# Side-chain swaps in a minibinder against ribosome-binding factor A

The target is bacterial ribosome-binding factor A.

Target sequence: MSYRVDRVEHLVKEEISDILLHKIEDVDLGFLTVTNVRMSPDLRVASIYLSVFEKEKREIVLERIKDRTGFIRTELAHRIRIRFVPELRFFIDDTLDYVEKIEGLIKKIHEDDNKQNNKPGTP

Starting binder: SRAEVERLKRFAAKYALNFFKDEENPEILRRLRDFLEAIEGMESLAEVQRRYQAFMSEALAIKRAAQ

A model of the two together, with the target as the first chain:
Amino acid sequence: MSYRVDRVEHLVKEEISDILLHKIEDVDLGFLTVTNVRMSPDLRVASIYLSVFEKEKREIVLERIKDRTGFIRTELAHRIRIRFVPELRFFIDDTLDYVEKIEGLIKKIHEDDNKQNNKPGTP
Amino acid sequence: SRAEVERLKRFAAKYALNFFKDEENPEILRRLRDFLEAIEGMESLAEVQRRYQAFMSEALAIKRAAQ
Repeated sequence: MSYRVDRVEHLVKEEISDILLHKIEDVDLGFLTVTNVRMSPDLRVASIYLSVFEKEKREIVLERIKDRTGFIRTELAHRIRIRFVPELRFFIDDTLDYVEKIEGLIKKIHEDDNKQNNKPGTP
Repeated sequence: SRAEVERLKRFAAKYALNFFKDEENPEILRRLRDFLEAIEGMESLAEVQRRYQAFMSEALAIKRAAQ
């Protein structure tokens, strides 16, 4: 991957994160984070991956953001100095749900081991 | 619920660490450390969310000023 595309991905990630944090005020997005940005090689399309903490709100939050794509793109245009403002496409990233599930299983295994060792839990 | 607060703390910590995984600016790294320490004692979703948003807002402003 070229260093220019990588630099634009990081810039777009940072600016979209700020826009979602500060400029979407008419709806509640809950706890939301941008986990990744993938730019097309020609820098014309940005794929924005979002993680939403509340699983049951993921599709609703995604729809709310998609409904505001034009506004978000206009805000991005004010912030970046590239020749073409990319078209924005938004997706849900559920990768951390899988990691959390695995970590929970590991923690449960460790708690079972502690109960077998006849020790009180650590304060 | 307390379980949801602890879940949010883990998510917020993991996202902040990943977002700045290649960060070298000591001012941002100090704020990241302070954020991680601050949320350990928090007991409400709103507190954790507010602190995360404040950290992200400050960190992103520092990055923009450096450009």

All structures and outcomes here come from computation, not from experiment.

## 1. Y52F+L60P

Both swaps sit in binder helix 3. Y52 rests on target F31 and hydrogen-bonds to T33, while L60 lies against target E14, S17 and D18. The variant is predicted to fall far short of the starting design, our first reference. It has no reliable pose to interpret. Proline probably disrupts the helix, though losing the tyrosine hydroxyl may also contribute.

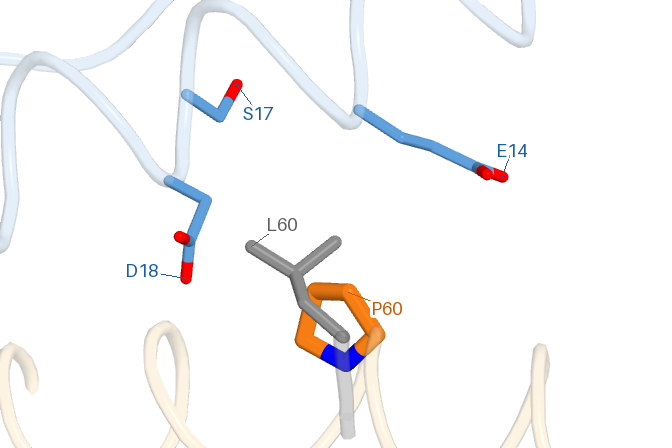
L60P laid onto the earlier pose near target E14, S17 and D18, with the old side chain gray, the new one orange and target residues blue. In every panel, a dashed line is a polar contact in that particular model; a bond that most other predictions lack is treated as absent in the text.

## 2. Q67R

The binder's last residue, Q67, only grazes target L11 and E14. With arginine, predicted binding improves greatly. R67 settles against L11 and forms salt bridges with target E14 and E15, so a long cation seems well matched to this acidic helix. This becomes the reference.

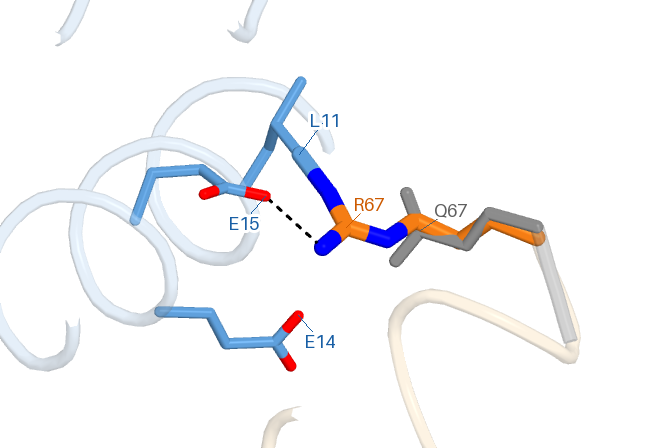
Q67R beside target L11, E14 and E15.

## 3. Y15T+L60R

Y15, in binder helix 1, contacts target T33, T35, S51 and L96, with a hydrogen bond to S51. Binder L60 covers target E14, S17 and D18. In the model, the pair seems to strongly disfavor complex formation. T15 retains only T33. R60 bridges to target E15 and D18 but approaches the positive R79, and binder R64 loses its bridge to D18. The arginines may compete, although either swap could be responsible.

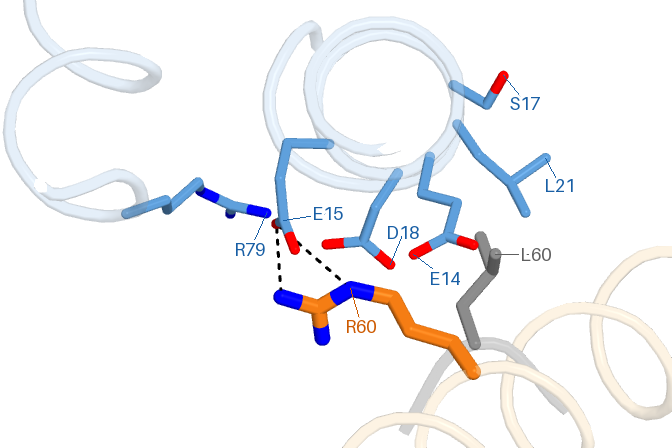
L60R among target E14, E15, S17, D18, L21 and R79.

## 4. R64P

Late in helix 3, binder R64 forms salt bridges with target E15 and D18, near R79. By the model's reckoning, the proline variant is a much weaker binder than the reference. P64 makes no lasting contact, and binder R67 lets go of target L11 and E15. Lost charge and a distorted helix end are both plausible causes.

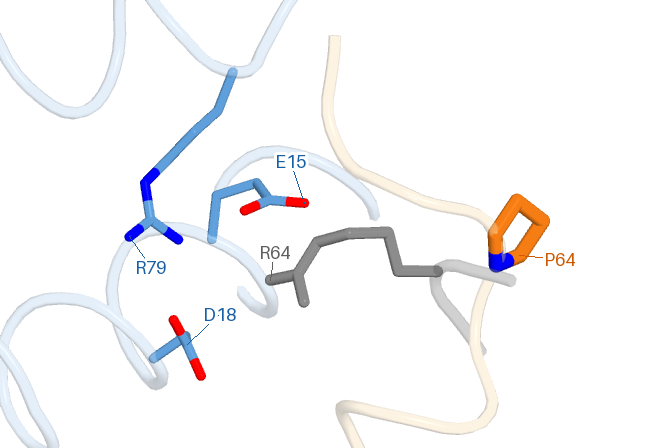
R64P with target E15, D18 and R79.

## 5. R64W

The same arginine, paired with target E15 and D18, now becomes tryptophan. This renders the binder far less potent in predicted binding. W64 leans on E15 but cannot form salt bridges. Since tryptophan fits a helix much better than proline, the shared problem is probably the missing charge.

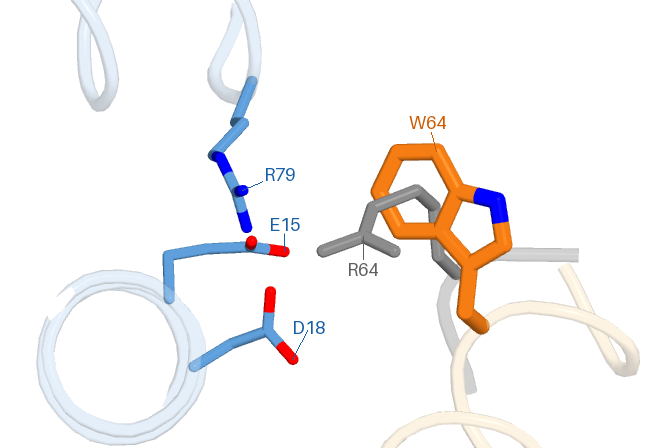
R64W with target E15, D18 and R79.

## 6. R67K

Lysine replaces binder R67, which touches target L11 and bridges to E14 and E15. Computed affinity falls. K67 keeps the same partners, so the contacts do not explain the drop. Arginine's broader guanidinium group may span the carboxylates better.

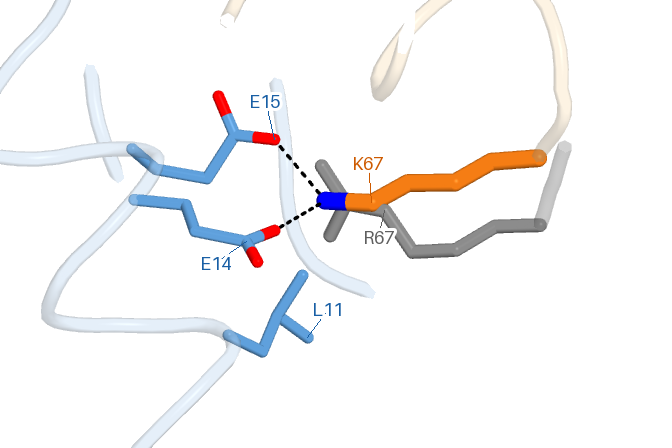
R67K beside target L11, E14 and E15.

## 7. A12L

A12, in binder helix 1, sits against target F31. The binder bearing leucine underperforms the reference by a wide predicted margin. The pose moves, L12 merely brushes target T33, and binder Y52 comes off F31. Leucine's branched shape may fit this spot poorly.

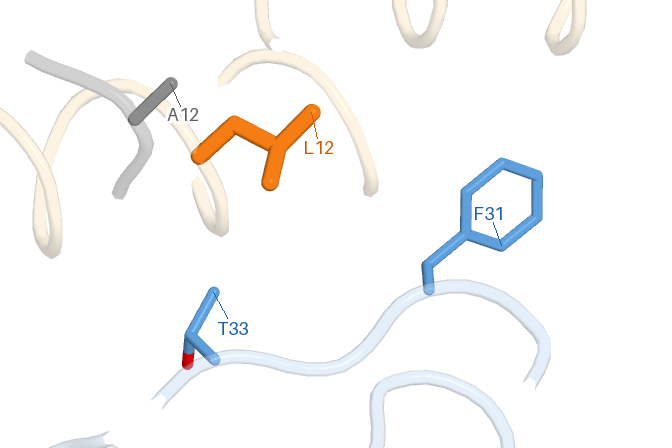
A12L near target F31 and T33.

## 8. A12Y

Tyrosine now replaces the binder alanine facing target F31. Relative to the reference, modelled binding improves. Y12 lies across target F31 and T33, binder F11 gains target T33 and S51, and binder Y15 moves its hydrogen bond from target S51 to the V34 backbone. Given the leucine result, a flat ring seems to matter more than bulk. A12Y joins Q67R in the reference.

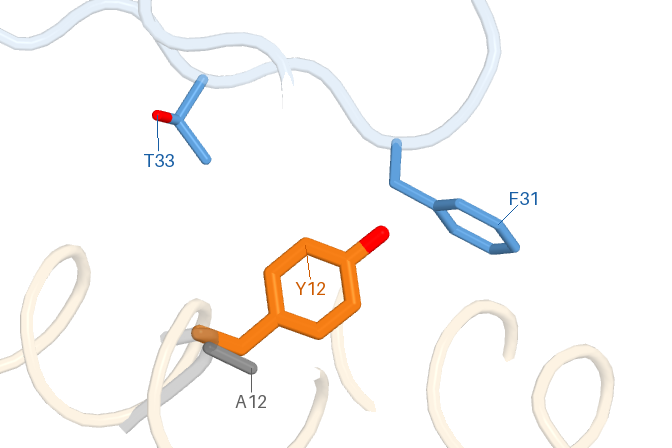
A12Y with target F31 and T33, the old binder laid onto the new pose.

## 9. L45K

Binder L45, in helix 3, also touches target F31. Lysine seems to leave predicted complex formation about the same. The pose shifts and binder Y15 returns to target S51, while K45 still meets F31, presumably through its aliphatic stem. The reference keeps leucine.

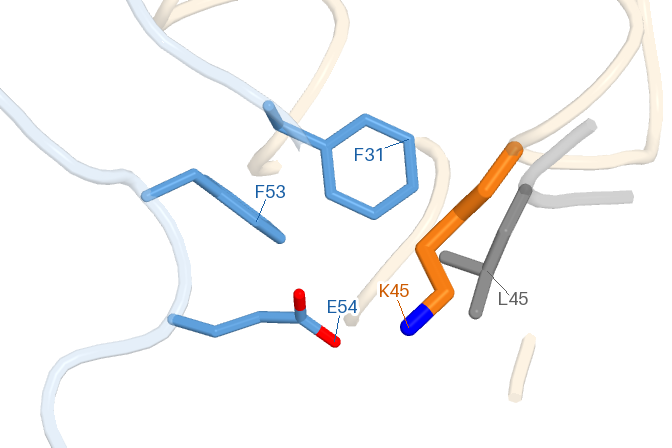
L45K near target F31, F53 and E54.

## 10. F11N+Y15Q

Binder F11 covers target T33, S51, V52 and F53. Binder Y15 lies along the target strand from T33 to T35, bonding to the V34 backbone. The model rates this variant a far weaker binder than the reference, and cannot place it with confidence. Exchanging both rings for amides probably strips away too much packing, but their effects cannot be separated.

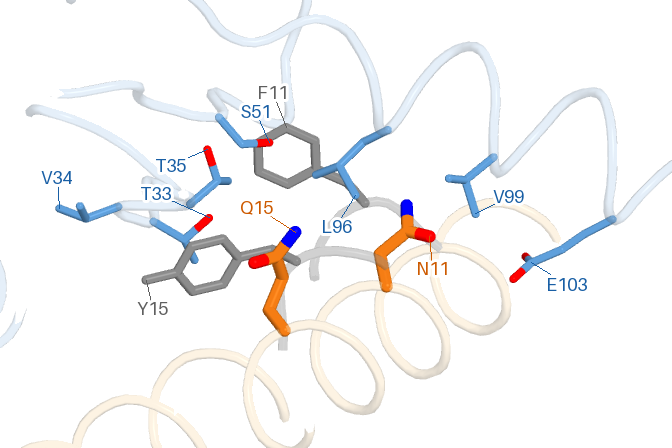
F11N+Y15Q with target T33, V34, T35, S51 and L96.

## 11. Y12D+R33M

Binder Y12 rests on target F31 and T33, and R33, in binder helix 2, touches target D113. Together the swaps are expected to make binding much weaker. The pose moves, and neither new residue holds a stable contact. A carboxylate is probably a poor neighbor for F31, though R33M may share the cost.

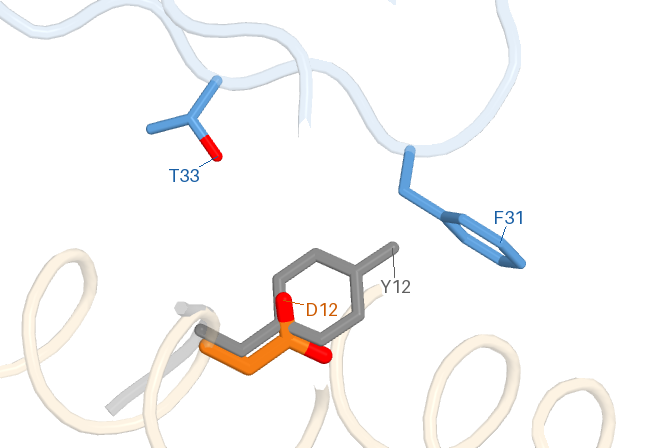
Y12D near target F31 and T33.

## 12. Q49W

Q49, in binder helix 3, hydrogen-bonds to the backbone of target G30 and contacts F31. With tryptophan, predicted affinity drops. W49 keeps F31 but loses the hydrogen bond, and binder F19 slips off target S17. Extra ring surface apparently cannot replace a well-placed amide.

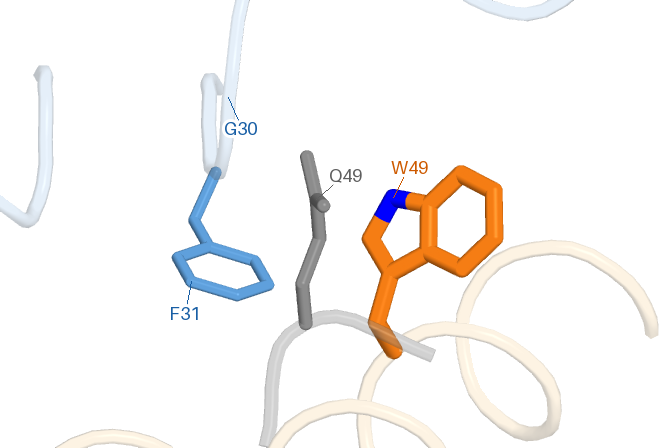
Q49W beside target G30 and F31.

## 13. R7F

R7, in binder helix 1, lies against target F53. The binder bearing phenylalanine is predicted to underperform the reference. F7 keeps F53 and adds target I106, but binder F11 loses target V52 and binder F19 loses target S17. The local gain may come at the expense of seating along the helix.

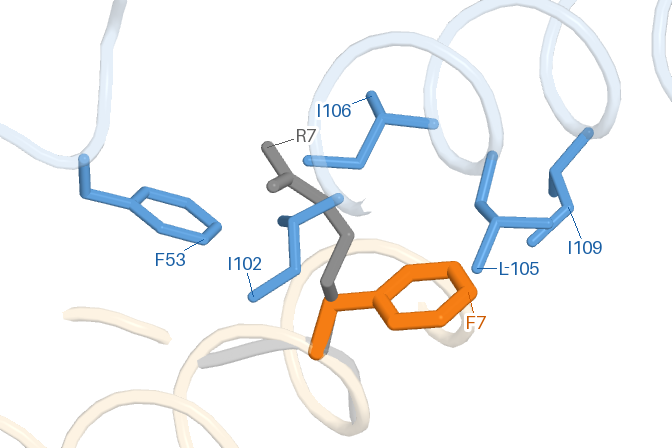
R7F with target F53 and I106, the old binder laid onto the new pose.

## 14. L60Y

Binder L60, nestled against target E14, S17 and D18, now changes alone. Computed binding deteriorates sharply. Y60 reaches E14 and D18 but not S17, binder F19 also loses S17, and binder R67 loses its bridge to E14. Tyrosine is probably too large to let the helices sit closely.

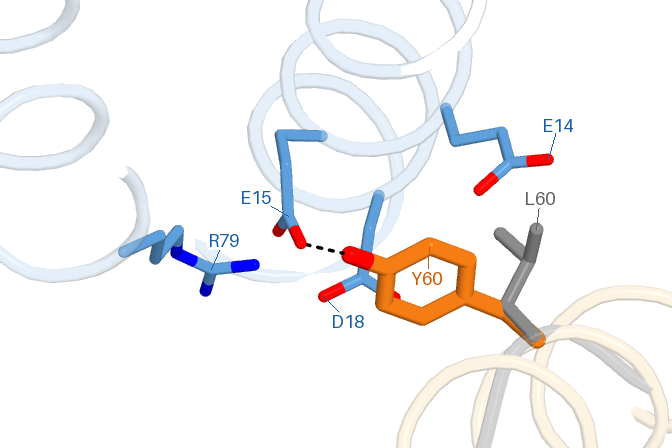
L60Y with target E14, E15, D18 and R79, the old binder laid onto the new pose.

## 15. F19L

F19, in binder helix 1, spreads over target K13, E14 and S17. Leucine is predicted to strongly disfavor the complex. L19 holds only K13, and new contacts from binder F11 and Y15 evidently do not compensate. The ring's breadth seems necessary to cover this stretch of target helix.

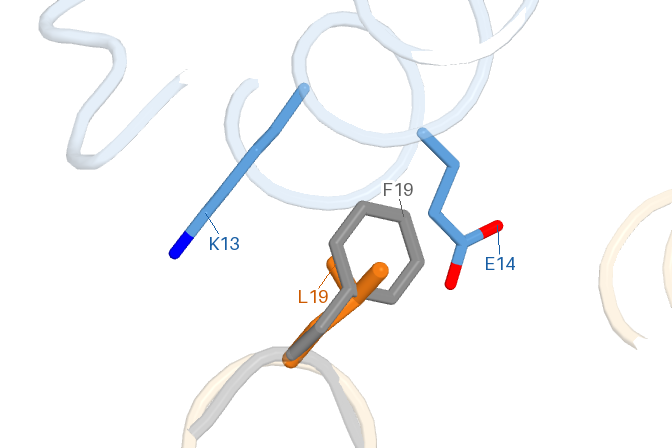
F19L with target K13 and E14, the old binder laid onto the new pose.

## 16. Y15A+L29F

Binder Y15 runs along target T33 to T35 and bonds to the V34 backbone, while L29, in binder helix 2, scarcely reaches target I109. By the model's reckoning, the variant is a stronger binder than the reference. A15 keeps T33, and F29 has no persistent target contact. Binder Y12 loses T33, but binder N18 and Y52 gain hydrogen bonds to the target's T35 backbone and T33, respectively. Alanine may let these residues approach the strand, or F29 may help within the binder; neither is tested alone. Both swaps are carried forward.

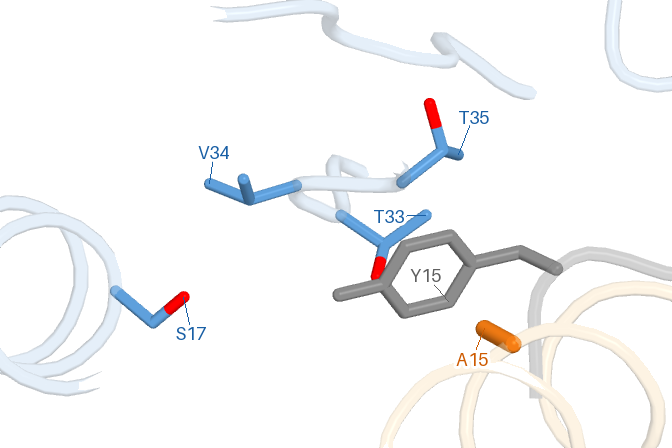
Y15A near target S17, T33, V34 and T35.

## 17. L60H

Histidine replaces binder L60 against target E14, S17 and D18. The swap leaves the binder about equally potent in predicted binding. H60 keeps all those partners and adds a hydrogen bond to S17. It seems compact enough to fit where tyrosine does not, with the new bond perhaps offsetting the cost of burying a polar ring. Leucine stays.

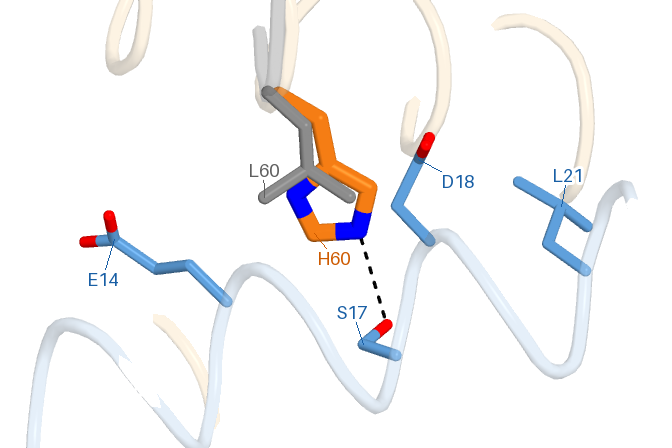
L60H among target E14, S17, D18 and L21.

## What this target wants

The best design is A12Y+Y15A+L29F+Q67R, predicted to bind far better than the start.

Final binder: SRAEVERLKRFYAKAALNFFKDEENPEIFRRLRDFLEAIEGMESLAEVQRRYQAFMSEALAIKRAAR

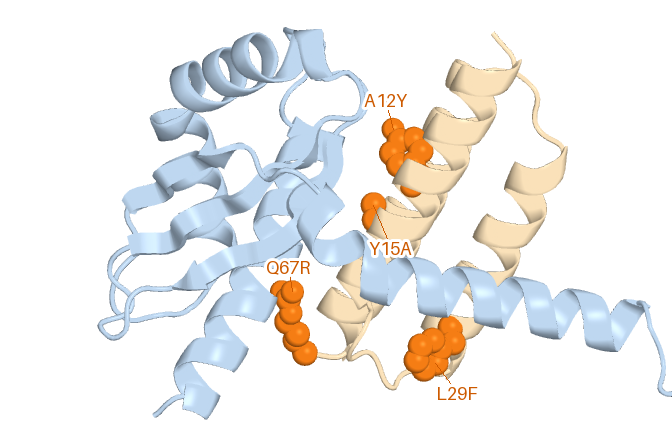
The final complex, with the target pale blue, the binder pale orange and side chains that differ from the start as orange spheres.

Along the target's acidic helix, the predictions favor arginine at binder positions 64 and 67, facing target E14, E15 and D18. Beside those charges they favor close packing around target S17, supplied by a broad ring at binder 19 and a medium-sized leucine or histidine at 60.

On the target's strands and around its F31 and F53, the preferred design presents the rings of F11 and Y12, keeps R7, and makes hydrogen bonds through N18, Q49 and Y52. Binder position 15 can be small, at least alongside F29, and 45 accepts leucine or lysine.

The predictions argue against proline in binder helix 3, losing the charge at 64, lysine at 67, tyrosine at 60, leucine at 12 or 19, phenylalanine at 7 and tryptophan at 49. Small polar residues at 11 or 12 also look unfavorable, although that evidence comes only from paired swaps.